The target is an AlpA family transcriptional regulator from an unclassified Limnohabitans, possibly a single domain of it: MEQHITPRKALRIDSVIERTGVSKTHLYRLIQAEKFPRPVKLSERVSVWDAALVDQWLSSKFEGVKA

The starting binder is a nanobody, numbered sequentially along its chain: QVKLEESGGGLVQAGRSLRLSCAASEHDLSNYIMGWFRQAPGKERESVAVIVWGSGFTSYADSVKGRFTISRDNAKKTLYLQMNSLKPEDTAVYYCAASHLIGDLEPSWGQGTQVTVSS

The predicted pose of the binder on its target:
Amino acid sequence: MEQHITPRKALRIDSVIERTGVSKTHLYRLIQAEKFPRPVKLSERVSVWDAALVDQWLSSKFEGVKA
Amino acid sequence: QVKLEESGGGLVQAGRSLRLSCAASEHDLSNYIMGWFRQAPGKERESVAVIVWGSGFTSYADSVKGRFTISRDNAKKTLYLQMNSLKPEDTAVYYCAASHLIGDLEPSWGQGTQVTVSS
């Protein structure tokens, strides 16, 4: 019996902006503050984000900030 | 603080459709994510569908993909959930929620609307 594993999907910056509605400048400010997932650099000019981590970040917005 | 007012819940026969609405008090939702959540008796609240208001990006729970559609009307500041091919397991209280994408604010929740699907 074989379970179907959901494929991982990598997002480039334009797709992250489209998905989150957050500007590039704000995304990198959030990354510096450790409040958004860090990208993986595939090359000097190519950074990618795990789509599942971006979606988890969006979902986290519905969980309250704990003291 | 966004005030959210849900409507459209009710009792419906399995296989039929229902449309939920959620009116938001905020005049500028461009930096918000909004969504529908549901909670059945004795279960934890679960995400059903979300929409990033500014971009229109949507995401759905696997259990509702292909049957439910989230949408928004920016002129009316209203969030919708079109629920087709309803099943008894969709029975729950449905909540509208809104959160600011950039700030560290608590999300806003509506009071919930009951959806009951009879077989």

Every structure and binding outcome here is computed, not measured.

Is predicted binding lower or higher after the binder replacement p.Pro107Met? Much lower. Pro107, in CDR3, rests against the target's Phe62, and with methionine no reliable complex emerges. A flexible chain may be a poor substitute for a ring that restrains the backbone. The starting design remains the incumbent, the best so far.

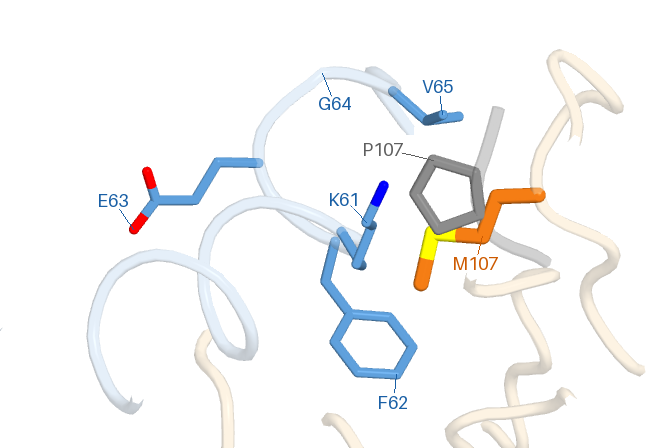
Binder p.Pro107Met by target residues Lys61 to Val65, with the old side chain gray, the new one orange and the target blue. Here and below, any dashes link polar atoms that lie close in one sampled model; the discussion ignores those that don't recur across predictions.

In what direction, if any, would p.Ser99Ile move predicted binding? Sharply downward. Ser99 in CDR3 lies against the target's helical Lys61 and Phe62 and hydrogen-bonds to the Lys61 backbone. The mutant has no dependable pose, perhaps because branched isoleucine is too bulky here.

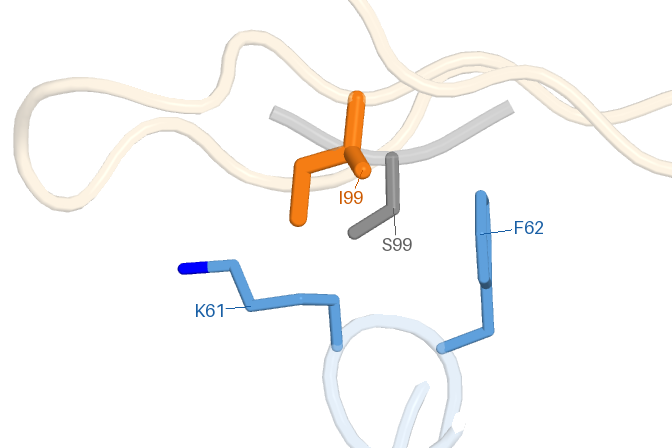
Binder p.Ser99Ile beside target Lys61 and Phe62.

Briefly: p.Pro107Thr and modelled binding? It is impaired. Threonine keeps proline's contact with the target's Phe62 and adds a hydrogen bond to the backbone of target Lys61. That apparently does not make up for losing the ring.

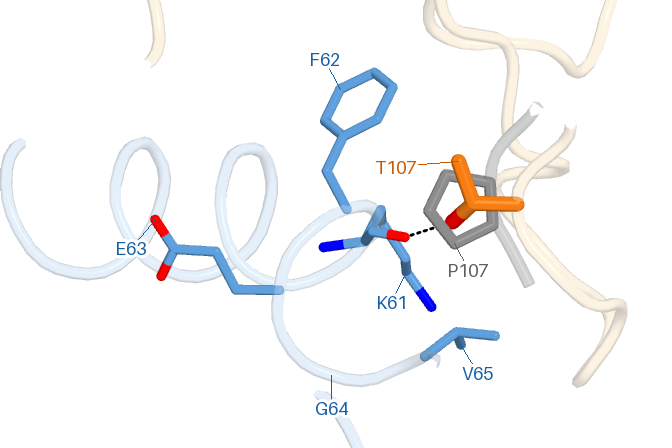
Binder p.Pro107Thr beside target Lys61 to Val65.

Would p.Val50Pro/p.Phe57Leu make a stronger or a weaker candidate? Far weaker, by prediction. In the incumbent's CDR2, Val50 touches the target's Phe62, while Phe57 lies against its Arg19 and Leu58. The mutant cannot be placed with confidence. Proline could disturb the strand, and leucine offers less surface than an aromatic ring, but their effects cannot be separated.

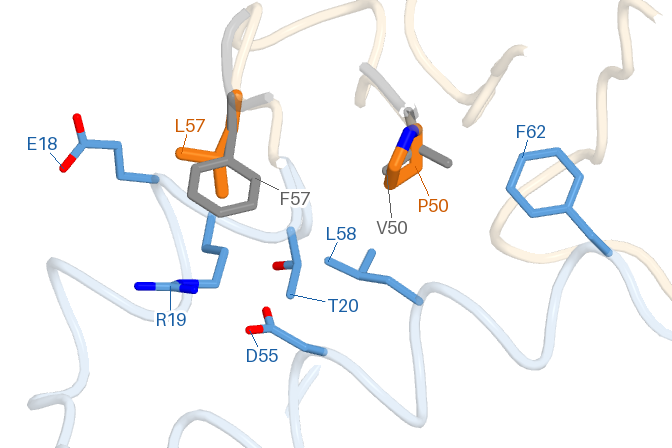
Binder p.Val50Pro/p.Phe57Leu overlaid on the earlier pose, with target Glu18 to Thr20, Asp55, Leu58 and Phe62.

If p.Ser55Thr/p.Leu101Phe were made, would predicted binding suffer? Yes, severely. Ser55 in CDR2 hydrogen-bonds to the backbone of the target's Glu18. Leu101 in CDR3 nestles against target Val22 and Trp57, and its backbone bonds to Lys61. Both replacements add bulk, and either might explain why the mutant's position is uncertain.

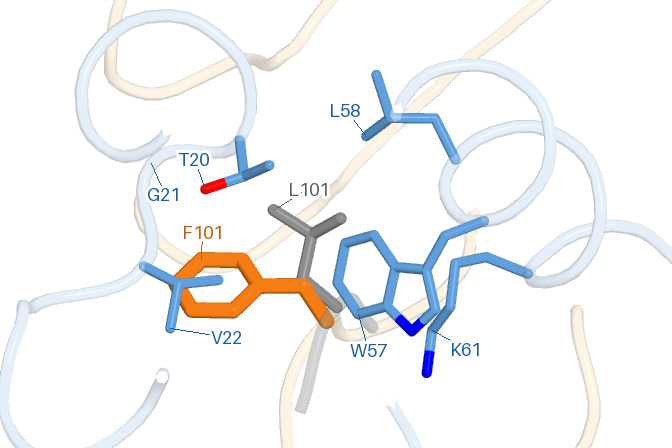
Binder p.Leu101Phe with target Thr20 to Val22, Trp57, Leu58 and Lys61.

Is computed binding lower or higher after p.Val52Pro? Higher. Valine at this CDR2 position touches the target's Thr20 and Leu58, whereas proline touches only Thr20. Losing a contact does not explain a gain, though proline may steady the loop in a suitable shape. This mutant becomes the incumbent.

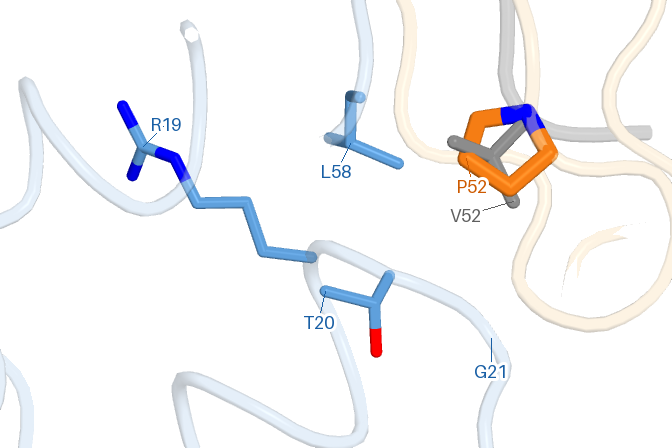
Binder p.Val52Pro near target Arg19 to Gly21 and Leu58.

Which way, if any, would p.Pro107Met move predicted binding now that the binder carries Pro52? Steeply downward. Pro107 still sits on the target's Phe62 in the incumbent, and methionine again leaves no trustworthy pose. The altered CDR2 does not rescue it.

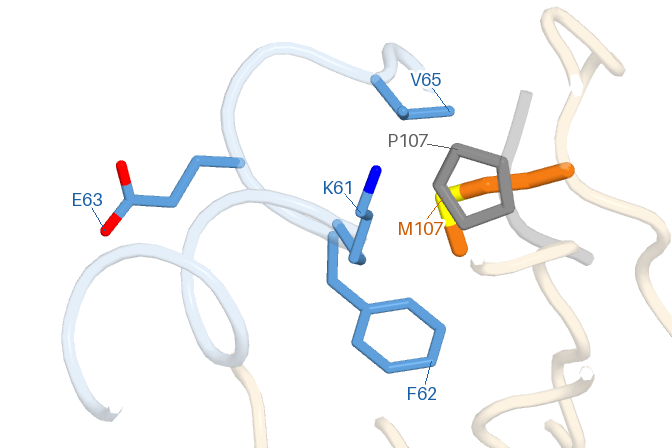
Binder p.Pro107Met near target Lys61 to Glu63 and Val65.

In short, what does p.Asp104Gln do to predicted binding? Essentially nothing. Asp104 in CDR3 forms a salt bridge with Lys35, in a target loop, and neutral glutamine simply leans on that lysine. The charge pair seems dispensable, but the incumbent stays, with its aspartate.

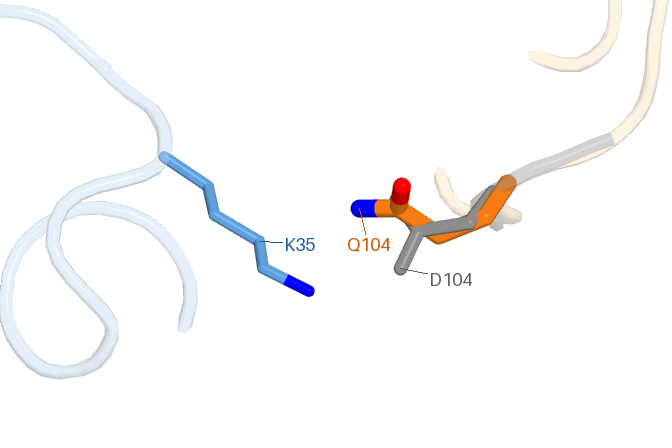
Binder p.Asp104Gln beside target Lys35.

Would p.Gly56Asp be a stronger or a weaker candidate in the predictions? Stronger, it seems. Neither residue at this CDR2 position makes a lasting contact with the target, so contacts offer no explanation. Reduced loop flexibility or the added charge might contribute. Asp56 joins Pro52 in the new incumbent.

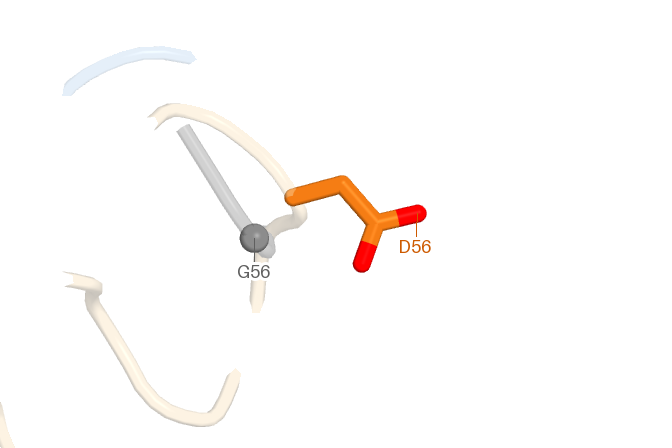
Binder p.Gly56Asp, with no target residue near enough to draw.

Would modelled binding suffer with p.Gly35Met? Yes, badly. The binder's Gly35, in CDR1, only grazes the target's Phe62. Methionine presses against that ring, and binder Leu101 gains contacts with target Leu58 and Lys61, but binder Val50 loses Phe62. Glycine probably leaves room that the ring needs.

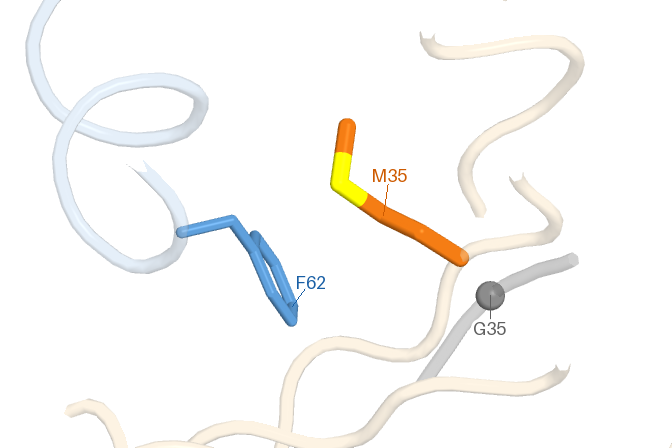
Binder p.Gly35Met beside target Phe62.

Is predicted binding lower or higher after p.Met34Phe? Neither; it is about the same. Both residues at this CDR1 position scarcely reach the target's Phe62. Binder Leu101 gains a contact with target Lys61 while binder Val50 loses Phe62, changes that may offset each other. The incumbent keeps Met34.

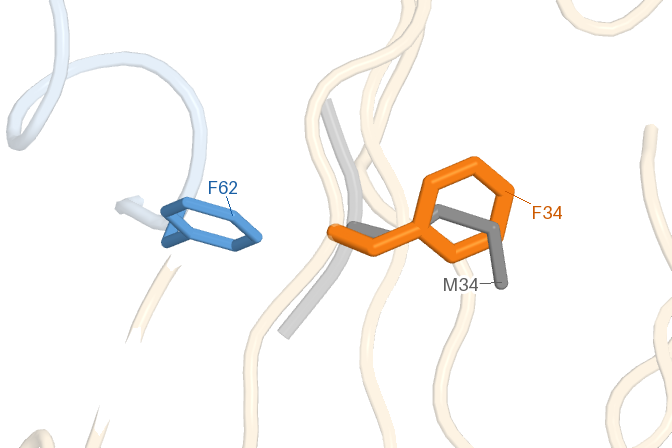
Binder p.Met34Phe near target Phe62.

In what direction, if any, would p.Pro52Val/p.Ser99Ala move computed binding? Downward. Val52 regains the target's Leu58, and binder Phe57 shifts from target Glu18 to Leu58. Ala99 stays against target Lys61 and Phe62 but lacks serine's hydrogen bond. Undoing the helpful proline is a plausible cause, although this pair does not isolate it.

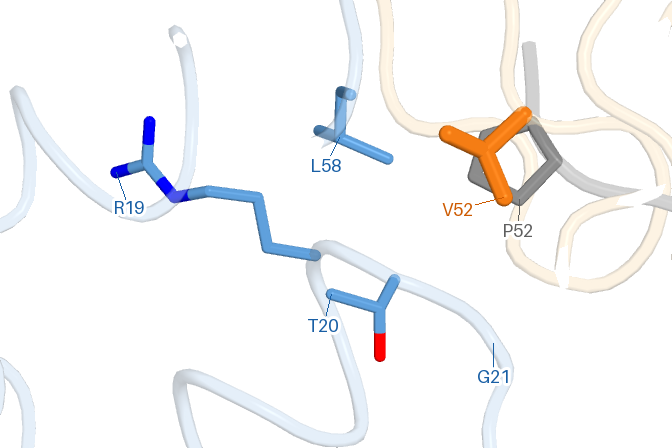
Binder p.Pro52Val near target Arg19 to Gly21 and Leu58.

Briefly: p.Pro107Gly and predicted binding? It worsens. Glycine gives up the target's Phe62 and merely brushes its Val65. Binder Trp109 picks up Val65, while binder Phe57 loses target Glu18. Removing both proline's nonpolar surface and its stiffness is the likely cost.

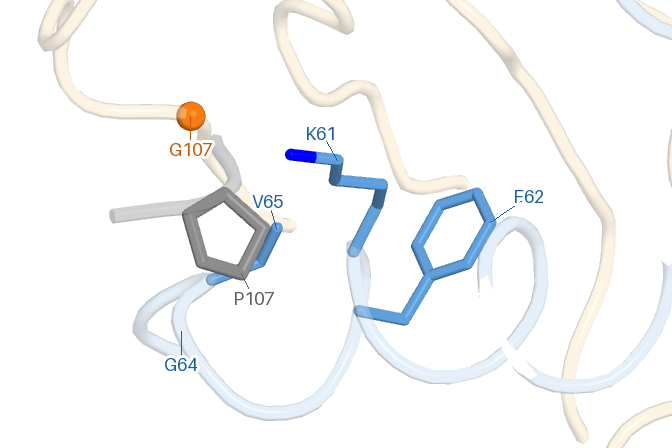
Binder p.Pro107Gly with target Lys61, Phe62, Gly64 and Val65.

Is p.Ile102Phe expected to be a stronger or a weaker candidate? Weaker. Ile102 in CDR3 meets His26 on a target helix, and phenylalanine also reaches the target's Val22 and Leu30. The wider contact does not account for the decline, though the large ring may fit awkwardly.

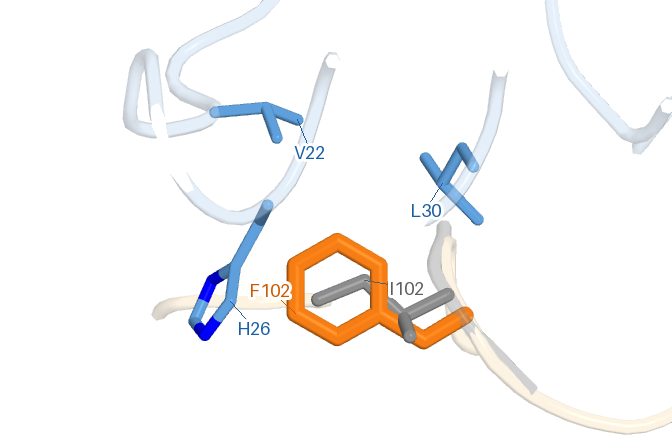
Binder p.Ile102Phe with target Val22, His26 and Leu30.

If p.Glu106His/p.Pro107Met were made, would predicted binding suffer? Yes, greatly. In CDR3, Glu106 just skims the target's Gly64, histidine finds no steady partner, and Met107 keeps proline's contact with target Phe62. Binder Ile33 gains target Lys61, binder Ser55 bonds to the target's Arg19 backbone, and binder Phe57 trades target Glu18 for Asp55. Methionine is the suspect, given its results alone, but histidine's share is unknown.

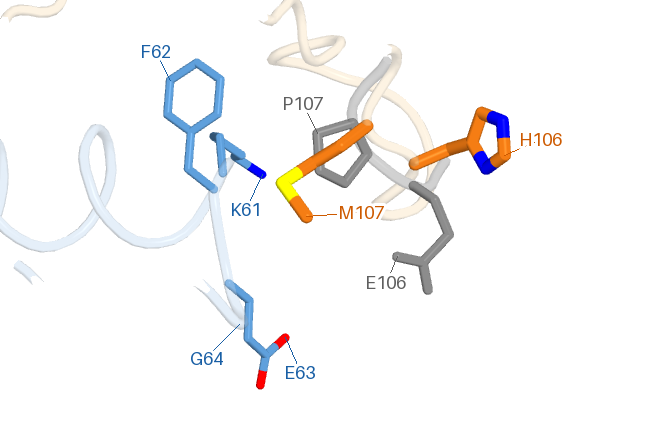
Binder p.Glu106His/p.Pro107Met beside target Lys61 to Gly64.

Is modelled binding lower or higher after p.Asn31Thr? Lower. Asn31 in CDR1 makes only glancing contact with the target's His26, and threonine has no consistent contact. So small a loss explains little; the branched side chain may also alter the loop.

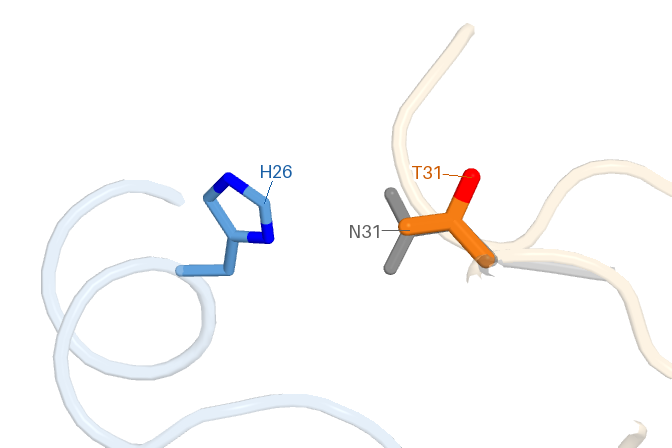
Binder p.Asn31Thr near target His26.

Which way, if any, would p.Met34Leu/p.Ser99Ala move predicted binding? Upward. Leu34, like methionine, hardly reaches the target's Phe62. Ala99 drops the hydrogen bond to target Lys61 but remains snug against Lys61 and Phe62, and binder Leu101 gains contact with Lys61. Neither replacement can be credited alone, but the bond is evidently not essential, which suggests that isoleucine's trouble at 99 is size. Both are kept.

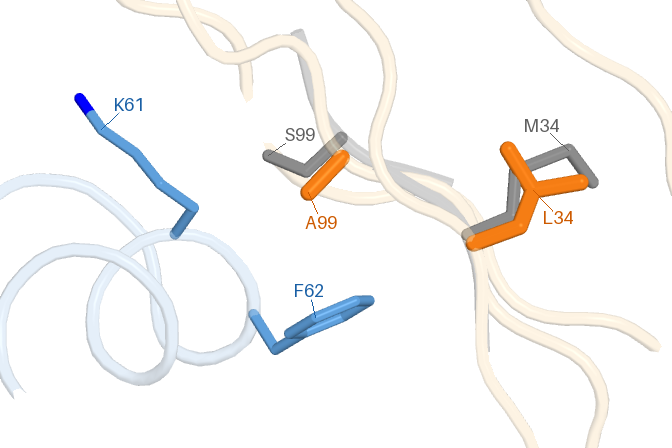
Binder p.Met34Leu/p.Ser99Ala with target Lys61 and Phe62.

This last incumbent is the best overall. It carries p.Met34Leu/p.Val52Pro/p.Gly56Asp/p.Ser99Ala, has a confidently modelled interface and is predicted to bind far better than the start: QVKLEESGGGLVQAGRSLRLSCAASEHDLSNYILGWFRQAPGKERESVAVIPWGSDFTSYADSVKGRFTISRDNAKKTLYLQMNSLKPEDTAVYYCAAAHLIGDLEPSWGQGTQVTVSS

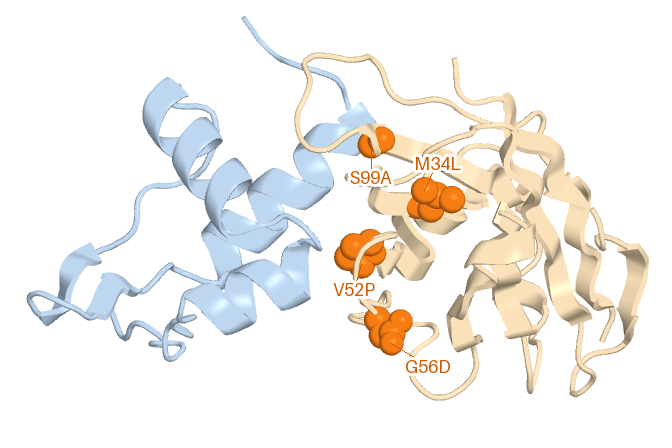
The final complex, with the target pale blue, the binder pale orange and side chains that differ from the start as orange spheres.

The predictions favor a nonpolar cradle for the target's Phe62, formed by binder Ile33, Phe37, Val50, Ala97, Ala99 and Pro107. They prefer glycine at binder position 35, a small side chain at 99, and proline at 107 over methionine, threonine or glycine.

On one flank, the target's Glu18 to Thr20 meet CDR2 through a rigid Pro52, a hydrogen-bonding Ser55 and an aromatic Phe57, with Asp56 favored despite having no steady contact. On the other, aliphatic binder side chains serve well: Leu101 against target Val22, Trp57 and Lys61, and Ile102 against target Val22 and His26. Binder Asn31 is better kept than changed to threonine, while the salt bridge to target Lys35 appears optional.

The changes to avoid are crowding the target's Phe62, giving up either binder proline and putting phenylalanine at binder position 102. In these predictions, extra contacts alone do not make a better design.